# Designing a minibinder for a Nocardia phosphatidylethanolamine-binding protein

The target is phosphatidylethanolamine-binding protein from Nocardia.

Target sequence: MNANEALLAALRRERLVPDQIDAFPGDEVSAKYGGVPVSPGGKLSVEQTASAPDLEWSVPDGESAAYAVLMFDVDAPSRSTSHGLCWLHWAVGDIPGLDIARGSEIVPYAGPTPPKGSGPHRYVLVVYRQAEEMGVRQLGRPKFDPLRFAHSQELEPIAANFFVAENE

Starting minibinder: SEEELRAYLNFFKSIAASVRARFKASGGKLPAHFSYFAGPGASEAEVLEQIIEDGVEFMEPFGPPSPEELRELLRRELQ

Predicted complex (target, then binder):
């Protein structure tokens, strides 16, 4: 099984595809917190993830499209009490190439804060290619629906990753 | 239910605790790159108020309490 097939299998096993992310070829977004890489489904601490990660993904030569990045918790307030809508942790649109700092910050990065005893929380990172300039400049964190948002803004998922954080 | 209400309250208590810890570690000012709030230099009180409003929105579909009662409950729980 190649890396793309393995990522997609993990995302499907976790019910992240297609419930939160449309099916895509399965490229992994390279995410590093202070140089520590995110492995899909790997556990990271609240301290490790306090600040935004460094991200890399494939950008074709001559690419004119902008990219969007989202991070969201699919298990808020806990996995057993979640109603299928997410908590939005980060949103940046209109990113030229890989230069997130030049993008439009819609929702500033807020690191994981899973409650003690609430079990593991899955934090999903998705990179989308934009069909057009993003019209959205503000989003709320509560009750975020990534699939509906992506459809409404004509966002094509191109890379993803996820990690788990828990406060035992 | 009561268990669901408690899970939501604990979720927002955890966010508030993280924010307070960062304010304390940063000498009473939240650094821009750690801001829950969409603006640099926000005070602790401003950030906590935004957490309360987000909490009301996230919890509203659960019927009673009302939005105003949820706001007061969150203020008490997050102090």
């Amino acid at each position: 099984m190649n890396a793309n097939e393995a990522l997609l299998a993990a995302l499907r096993r976790e019910r992240l595809v297609p419930d939160q992310i449309d099916a895509f070829p399965g490229d992994e977004v390279s995410a590093k917190y202070g140089g520590v890489p995110v492995s899909p489904g790997g556990k990271l601490s609240v301290e490790q993830t306090a600040s935004a990660p460094d991200l890399e993904w494939s950008v074709p030569d001559g690419e004119s499209a902008a990219y969007a990045v989202l991070m969201f918790d699919v298990d808020a307030p806990s996995r057993s009490t979640s109603h299928g809508l997410c908590w939005l942790h980060w949103a940046v649109g209109d990113i030229p190439g890989l230069d997130i700092a030049r993008g439009s910050e819609i929702v500033p990065y807020a690191g994981p804060t899973p409650p003690k005893g609430s079990g593991p929380h899955r934090y999903v990172l998705v990179v989308y290619r934009q069909a057009e300039e993003m019209g959205v400049r503000q989003l709320g964190r509560p009750k975020f629906d990534p699939l509906r948002f992506a459809h409404s803004q004509e966002l094509e998922p191109i890379a993803a990753n996820f990690f788990v954080a828990e406060n035992e | 239910s009561e268990e669901e209400l408690r899970a939501y309250l604990n979720f927002f208590k955890s966010i508030a605790a993280s924010v307070r810890a960062r304010f304390k570690a940063s000498g009473g000012k939240l650094p821009a790159h750690f801001s829950y709030f969409a603006g640099p230099g926000a005070s602790e009180a401003e950030v906590l108020e935004q957490i309360i409003e987000d909490g009301v929105e996230f919890m509203e579909p659960f019927g009673p309490p009302s939005p105003e009662e949820l706001r007061e409950l969150l203020r008490r729980e997050l102090q």

No affinity was measured here; every structure and binding outcome is a prediction.

Trial 1. F11E, F34L and D54S together are predicted to destabilize the complex severely. In the starting design, the binder's Phe11, on helix 1, nestles among the target's Ala76, Pro77, Trp87 and Pro115. Its loop residue Phe34 meets target Ser51, and Asp54, on helix 2, lies against target Trp87 and Pro142. The variant cannot be placed reliably. A charge in the nonpolar site of Phe11 is a plausible cause, though any of the replacements could contribute. The starting design remains the parent sequence, the one on which replacements are made.

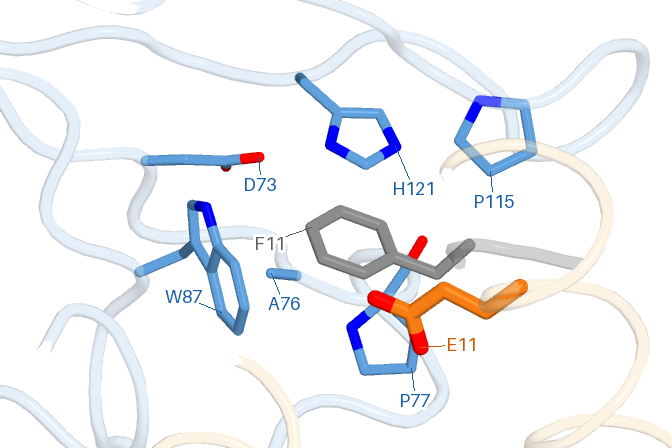
F11E, with the variant laid onto the parent's pose, shows the old side chain in gray, the new in orange, and target residues including Ala76, Pro77, Trp87 and Pro115 in blue. Only one of the repeated predictions is pictured each time, with dashes for its possible hydrogen bonds; the discussion ignores those that don't recur across predictions.

Trial 2. With N10G and F58L, predicted binding is sharply reduced, and neither is kept. The binder's Asn10, on helix 1, only grazes target Pro115, whereas its Phe58, on helix 2, presses against target Ala76, Trp87, Pro142 and Lys143. No convincing bound arrangement emerges afterward. Leucine may underfill the ring's space, and glycine may loosen the first helix.

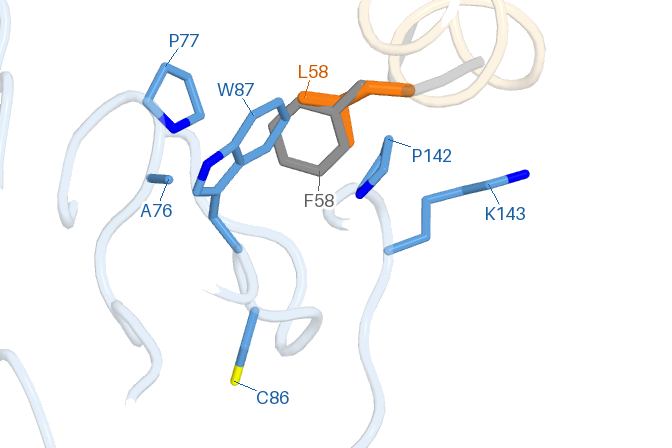
F58L is shown with target Ala76, Trp87, Pro142 and Lys143.

Trial 3. Y8E and D54A make the design much less likely to bind, by the model, so the parent sequence stands. The binder's Tyr8, on helix 1, originally rests on target Pro77, a nonpolar ring that glutamate would probably cover poorly. Alanine at binder position 54 may also fall short of target Trp87 and Pro142. The variant's position is too uncertain to check either idea.

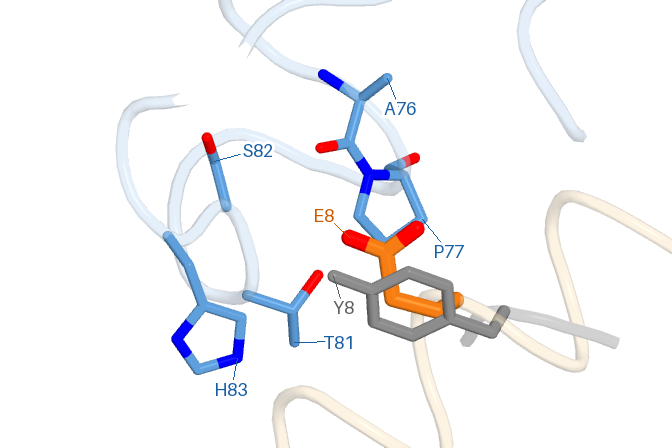
Y8E is overlaid on the parent's pose beside target Pro77, Thr81 and His83.

Trial 4. The pair N10E and F58W is predicted to be harmful and is dropped. The binder's Glu10 skims target Pro115 just as asparagine does. Its Trp58 retains the phenylalanine's partners and adds target Pro77, so lost contacts do not explain the decline. The larger ring may fit awkwardly, or the new charge may be unfavorable.

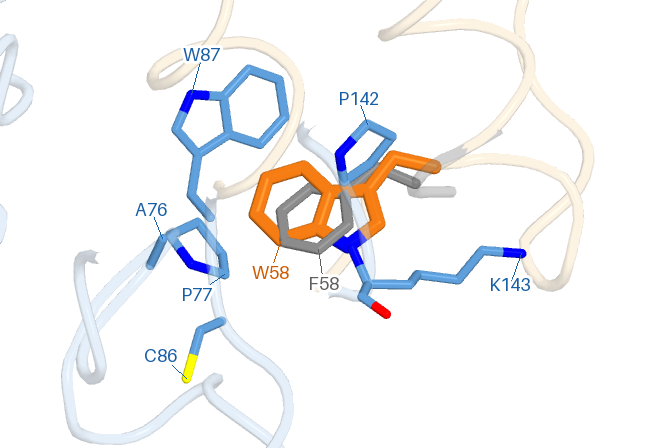
F58W appears among target Ala76, Pro77, Trp87, Pro142 and Lys143.

Trial 5. Combining F11Y, I15R and F58L greatly reduces predicted binding, and the parent sequence is retained. All three original binder residues, including Ile15 on helix 1, touch target Trp87, and without them the model finds no dependable placement. Adding a hydroxyl and a charge while removing a ring probably disrupts the nonpolar cover around that tryptophan.

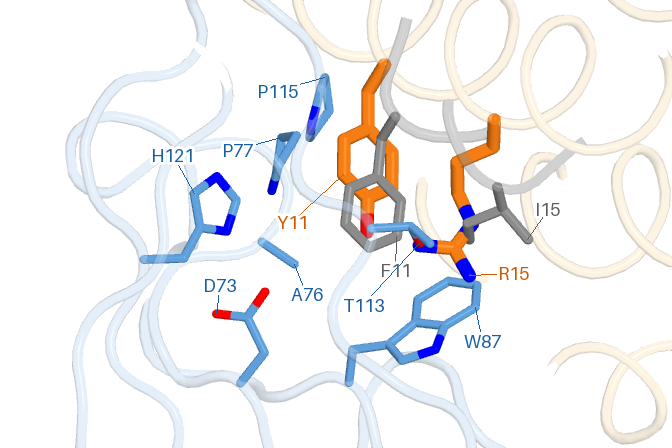
F11Y and I15R are drawn with target residues including Trp87, Thr113 and Pro115.

Trial 6. N10F, S18T and D54K are predicted to destabilize the complex strongly and are discarded. In the parent sequence, Ser18 on helix 1 sits against target Thr113; the variant's contacts cannot be read with confidence. Branched threonine could crowd that spot, while lysine at binder position 54 reverses a charge near the target's positive Arg141. The added bulk at position 10 could matter too.

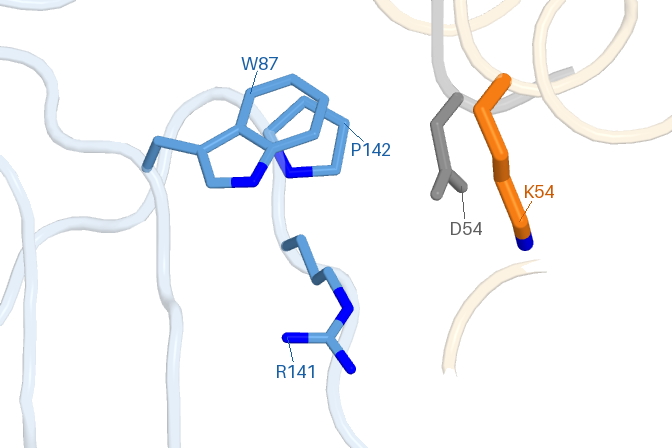
D54K is shown beside target Trp87, Arg141 and Pro142.

Trial 7. A design carrying S14L and D54W is far less likely to bind, by the model, and is set aside. The binder's Ser14, on helix 1, hydrogen-bonds to the backbone of target Thr113 and touches target Pro115. Leucine's side chain cannot make that bond, and tryptophan may be too large for position 54. No reliable complex is available to show what happens at either site.

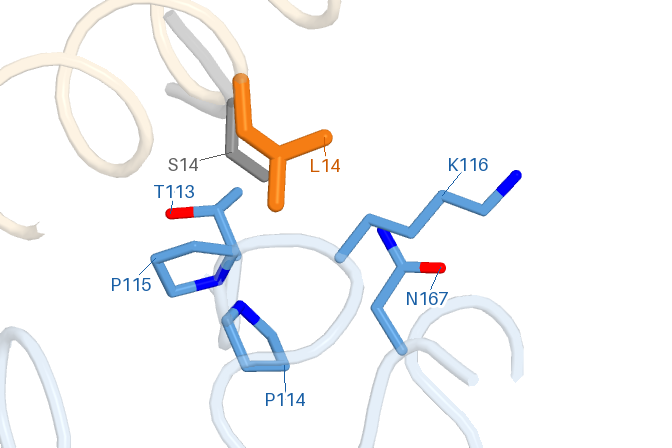
S14L appears next to target Thr113, Pro114 and Pro115.

Trial 8. S18A alone improves predicted binding and enters the parent sequence. The binder's Ala18 lies against target Thr113, as serine does, so the gain involves no new partner. Alanine favors helices and has no hydroxyl to strip of water on binding, either of which could explain the benefit.

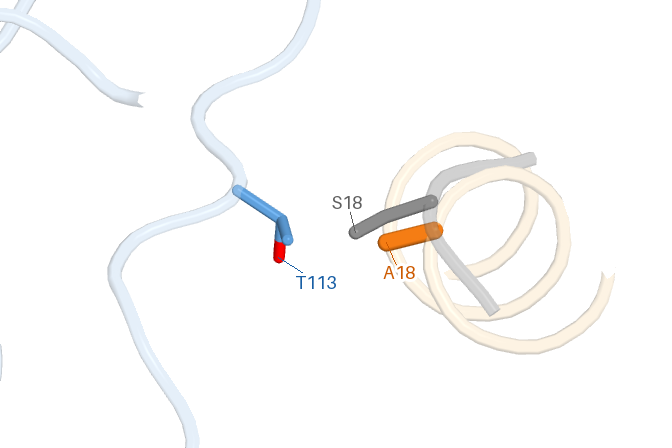
S18A is shown with target Thr113.

Trial 9. A17R, G39R and P64G are predicted to stabilize the complex, and all three are carried forward. Binder position 17 is on helix 1 and the others are in loops; none holds a lasting contact with the target before or after. Elsewhere, binder Tyr36 stops leaning on target Trp87, and binder Glu57 on target Lys143, although the latter pair's backbone hydrogen bond remains. The contacts do not account for the gain.

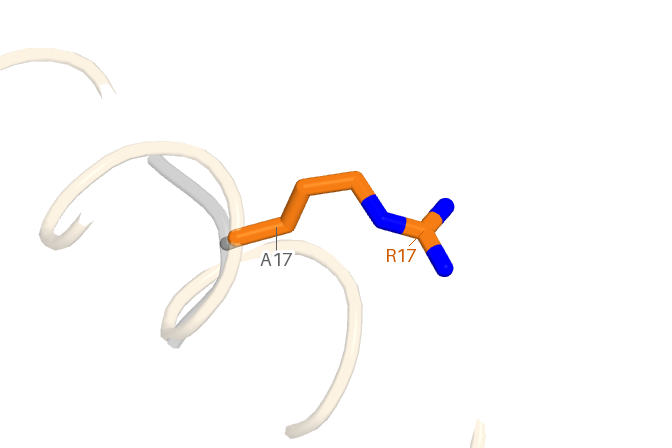
A17R is shown with no target residue near enough to draw.

Trial 10. S1M leaves predicted binding essentially unchanged and is not adopted. Neither serine nor methionine engages the target from the binder's amino terminus, so the extra nonpolar surface apparently has nothing to cover.

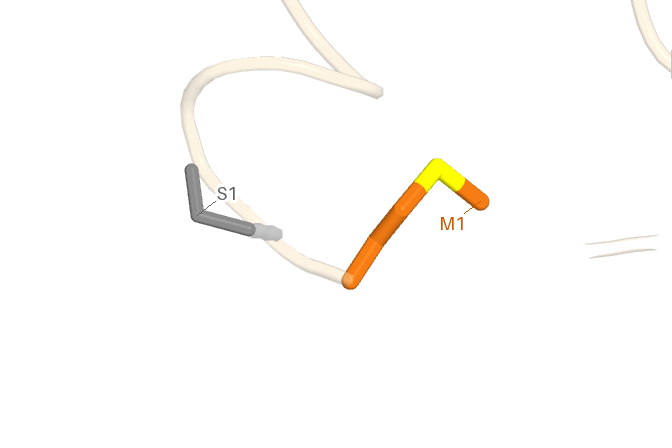
S1M is shown with the old binder laid onto the new pose and no target residue in range.

Trial 11. Together, E4D and F58Y are predicted to be very harmful, and both are rejected. Binder position 4, on helix 1, hydrogen-bonds to target His83 with either acid. The binder's Tyr58 keeps target Trp87, Pro142 and Lys143 but loses Ala76, and its Glu57 slips off target Pro142. New contacts from binder His33 to target Ser51 and binder Tyr36 to target Trp87 do not compensate. The tyrosine hydroxyl may suit this nonpolar site poorly, though E4D cannot be ruled out.

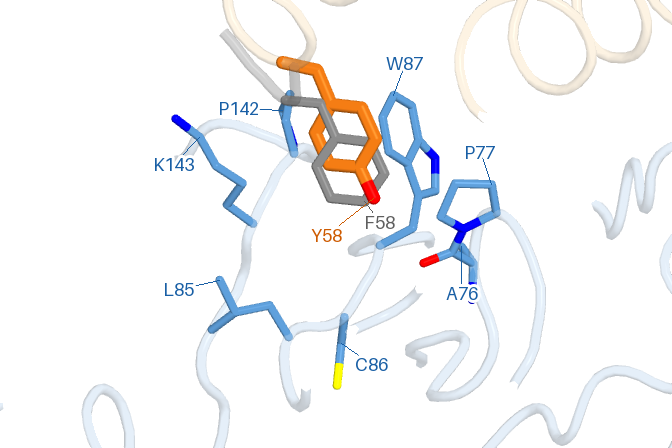
F58Y is drawn with target Ala76, Trp87, Pro142 and Lys143.

Trial 12. After F58H and F62L, predicted binding is much reduced, leaving the parent sequence in place. The binder's His58 retains target Trp87 and Pro142, trades Ala76 for Leu85, and hydrogen-bonds to the Lys143 backbone. In a binder loop, Leu62 loses phenylalanine's faint contact with target His83. Binder Tyr8 gains a hydrogen bond to target Thr81, but binder Ala7 leaves that residue and binder Glu57 loses its backbone bond to Lys143. A smaller, more polar ring is probably a poor substitute at position 58.

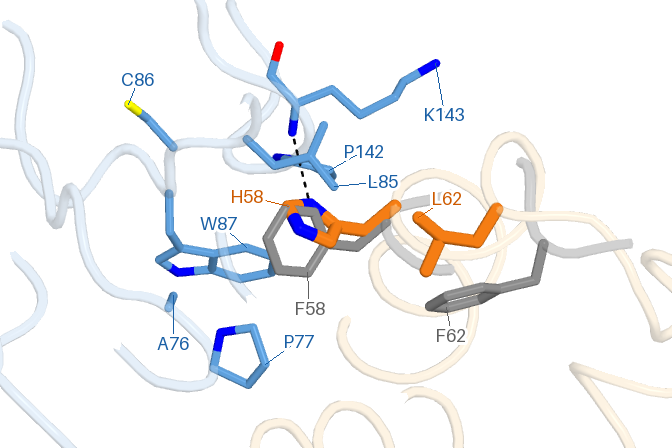
F58H and F62L appear with target residues including Ala76, Leu85, Trp87 and Lys143.

Trial 13. E57L with F62L is predicted to be harmless but no real help, so neither is kept. On helix 2, the binder's Leu57 still meets target Pro142 but loses the backbone hydrogen bond to target Lys143. A new salt bridge from binder Glu60 to that lysine may offset the loss. Binder Leu62 brushes target His83 much as phenylalanine does, and its tolerance here points to F58H as the likelier problem in trial 12.

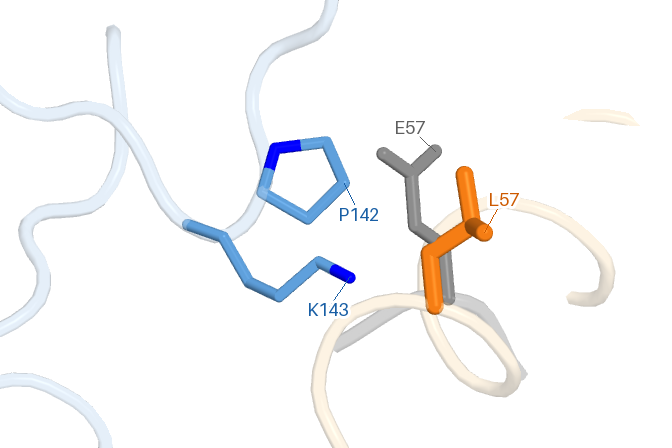
E57L is shown beside target Pro142 and Lys143.

Trial 14. F12M and F34Y make the design more likely to bind, by the model, and both join the parent sequence. On helix 1, the binder's Met12 takes over phenylalanine's contact with target Trp87. Its Tyr34 just reaches target Tyr109, whereas Phe34 by now has no consistent partner. Nearby, binder Tyr8 gains a hydrogen bond to the target's Thr81 backbone, Phe11 reaches target His121, and Phe58 exchanges target Lys143 for Pro77. Binder Ser35 leaves target Pro108. Flexible methionine may let the neighboring rings settle, but the credit belongs to the pair.

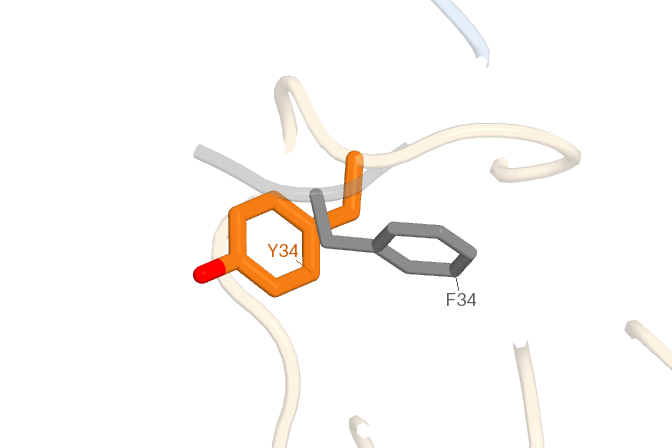
F34Y is shown without target residues, none being close enough to draw.

Trial 15. With P31S, M59L and S66T, predicted binding is about the same, and the parent sequence stays. Binder positions 31 and 66 are in loops and 59 is on helix 2, all without persistent target contacts in either form. The binder's Tyr8 and Phe62 both stop resting on target His83, which suggests that those contacts contribute little.

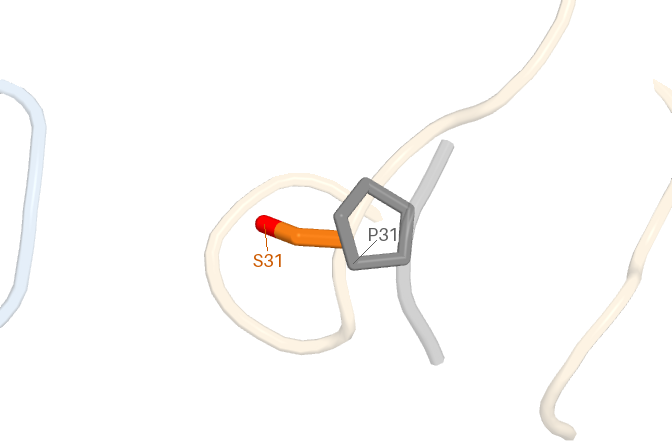
P31S is pictured with no target residue within drawing range.

Trial 16. S1M, now on the updated parent sequence, is predicted to be neutral and is left out. The binder's first residue still has no regular partner on the target. Its Tyr34 does settle against target Ser51 and hydrogen-bond to it, with no evident benefit.

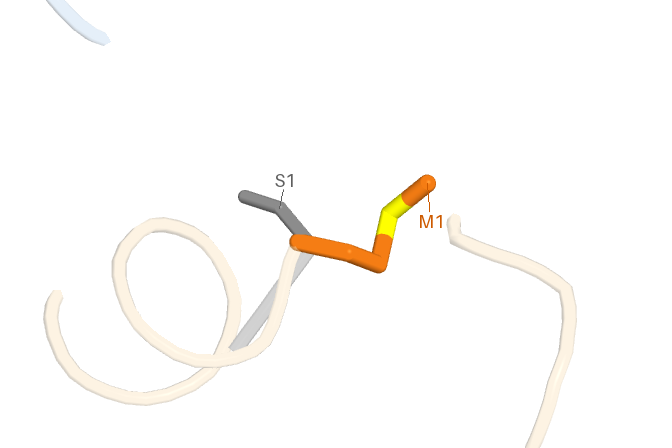
S1M is pictured with no target residue close enough to include.

Trial 17. L30R and Q50E leave predicted binding much as it is and are not retained. Neither binder position 30, in a loop, nor 50, on helix 2, engages the target before or after, which may be why the new charges are tolerated. Binder Tyr8 again parts from target His83 at no apparent cost.

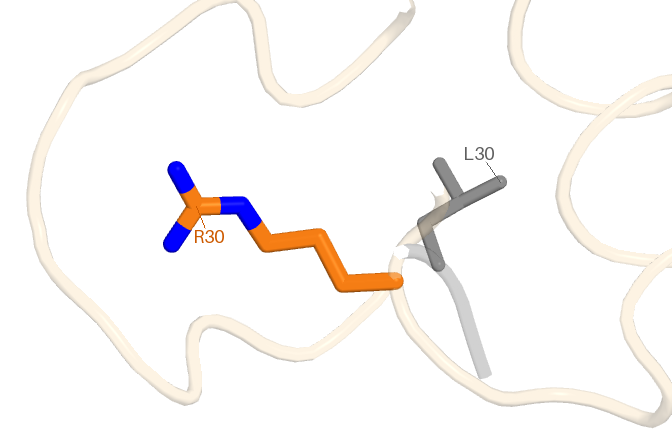
L30R appears with no target residue near enough to be shown.

The best design is the one from trial 14, carrying F12M, A17R, S18A, F34Y, G39R and P64G. Its predicted binding is greatly improved over the start, and its interface is modelled with confidence.

Final minibinder: SEEELRAYLNFMKSIARAVRARFKASGGKLPAHYSYFARPGASEAEVLEQIIEDGVEFMEPFGGPSPEELRELLRRELQ

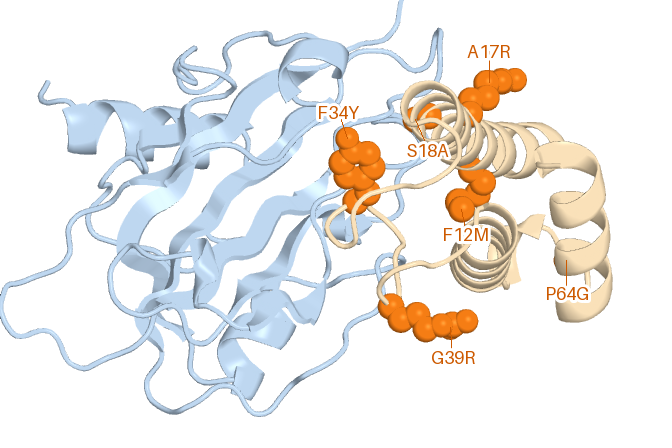
The final complex has the target in pale blue and the binder in pale orange, with side chains that differ from the start as orange spheres.

The predictions favor a binder that covers the target's Trp87 and the nearby Ala76, Pro77, Pro115 and Pro142 with nonpolar side chains. The binder's Phe11 and Phe58 form the center of that cover, supported by Ala7, Tyr8, Met12 and Ile15. Phenylalanine looks best at position 58: every variant with leucine, tryptophan, tyrosine or histidine there has reduced predicted binding, although each also carries other replacements.

Around that center, the favored design keeps small side chains facing target Thr113, with Ser14 bonding to its backbone and Ala18 supplying the only gain traced to a single replacement. Binder Glu4 and Tyr8 hydrogen-bond to target His83 and Thr81, respectively, while binder Tyr36, Asp54 and Glu57 line the target stretch from Arg141 to Lys143. Binder positions 57 and 62 accept leucine, and the positions tried outside the interface are forgiving.

The predictions argue against charged or more polar replacements at binder positions 8, 11 and 15, bulkier ones at 14 and 18, and replacing Asp54, though all of these warnings rest on combined replacements. Extra contacts alone are a poor guide. What the model appears to favor is a close nonpolar fit around the target's Trp87, edged with small side chains and hydrogen bonds.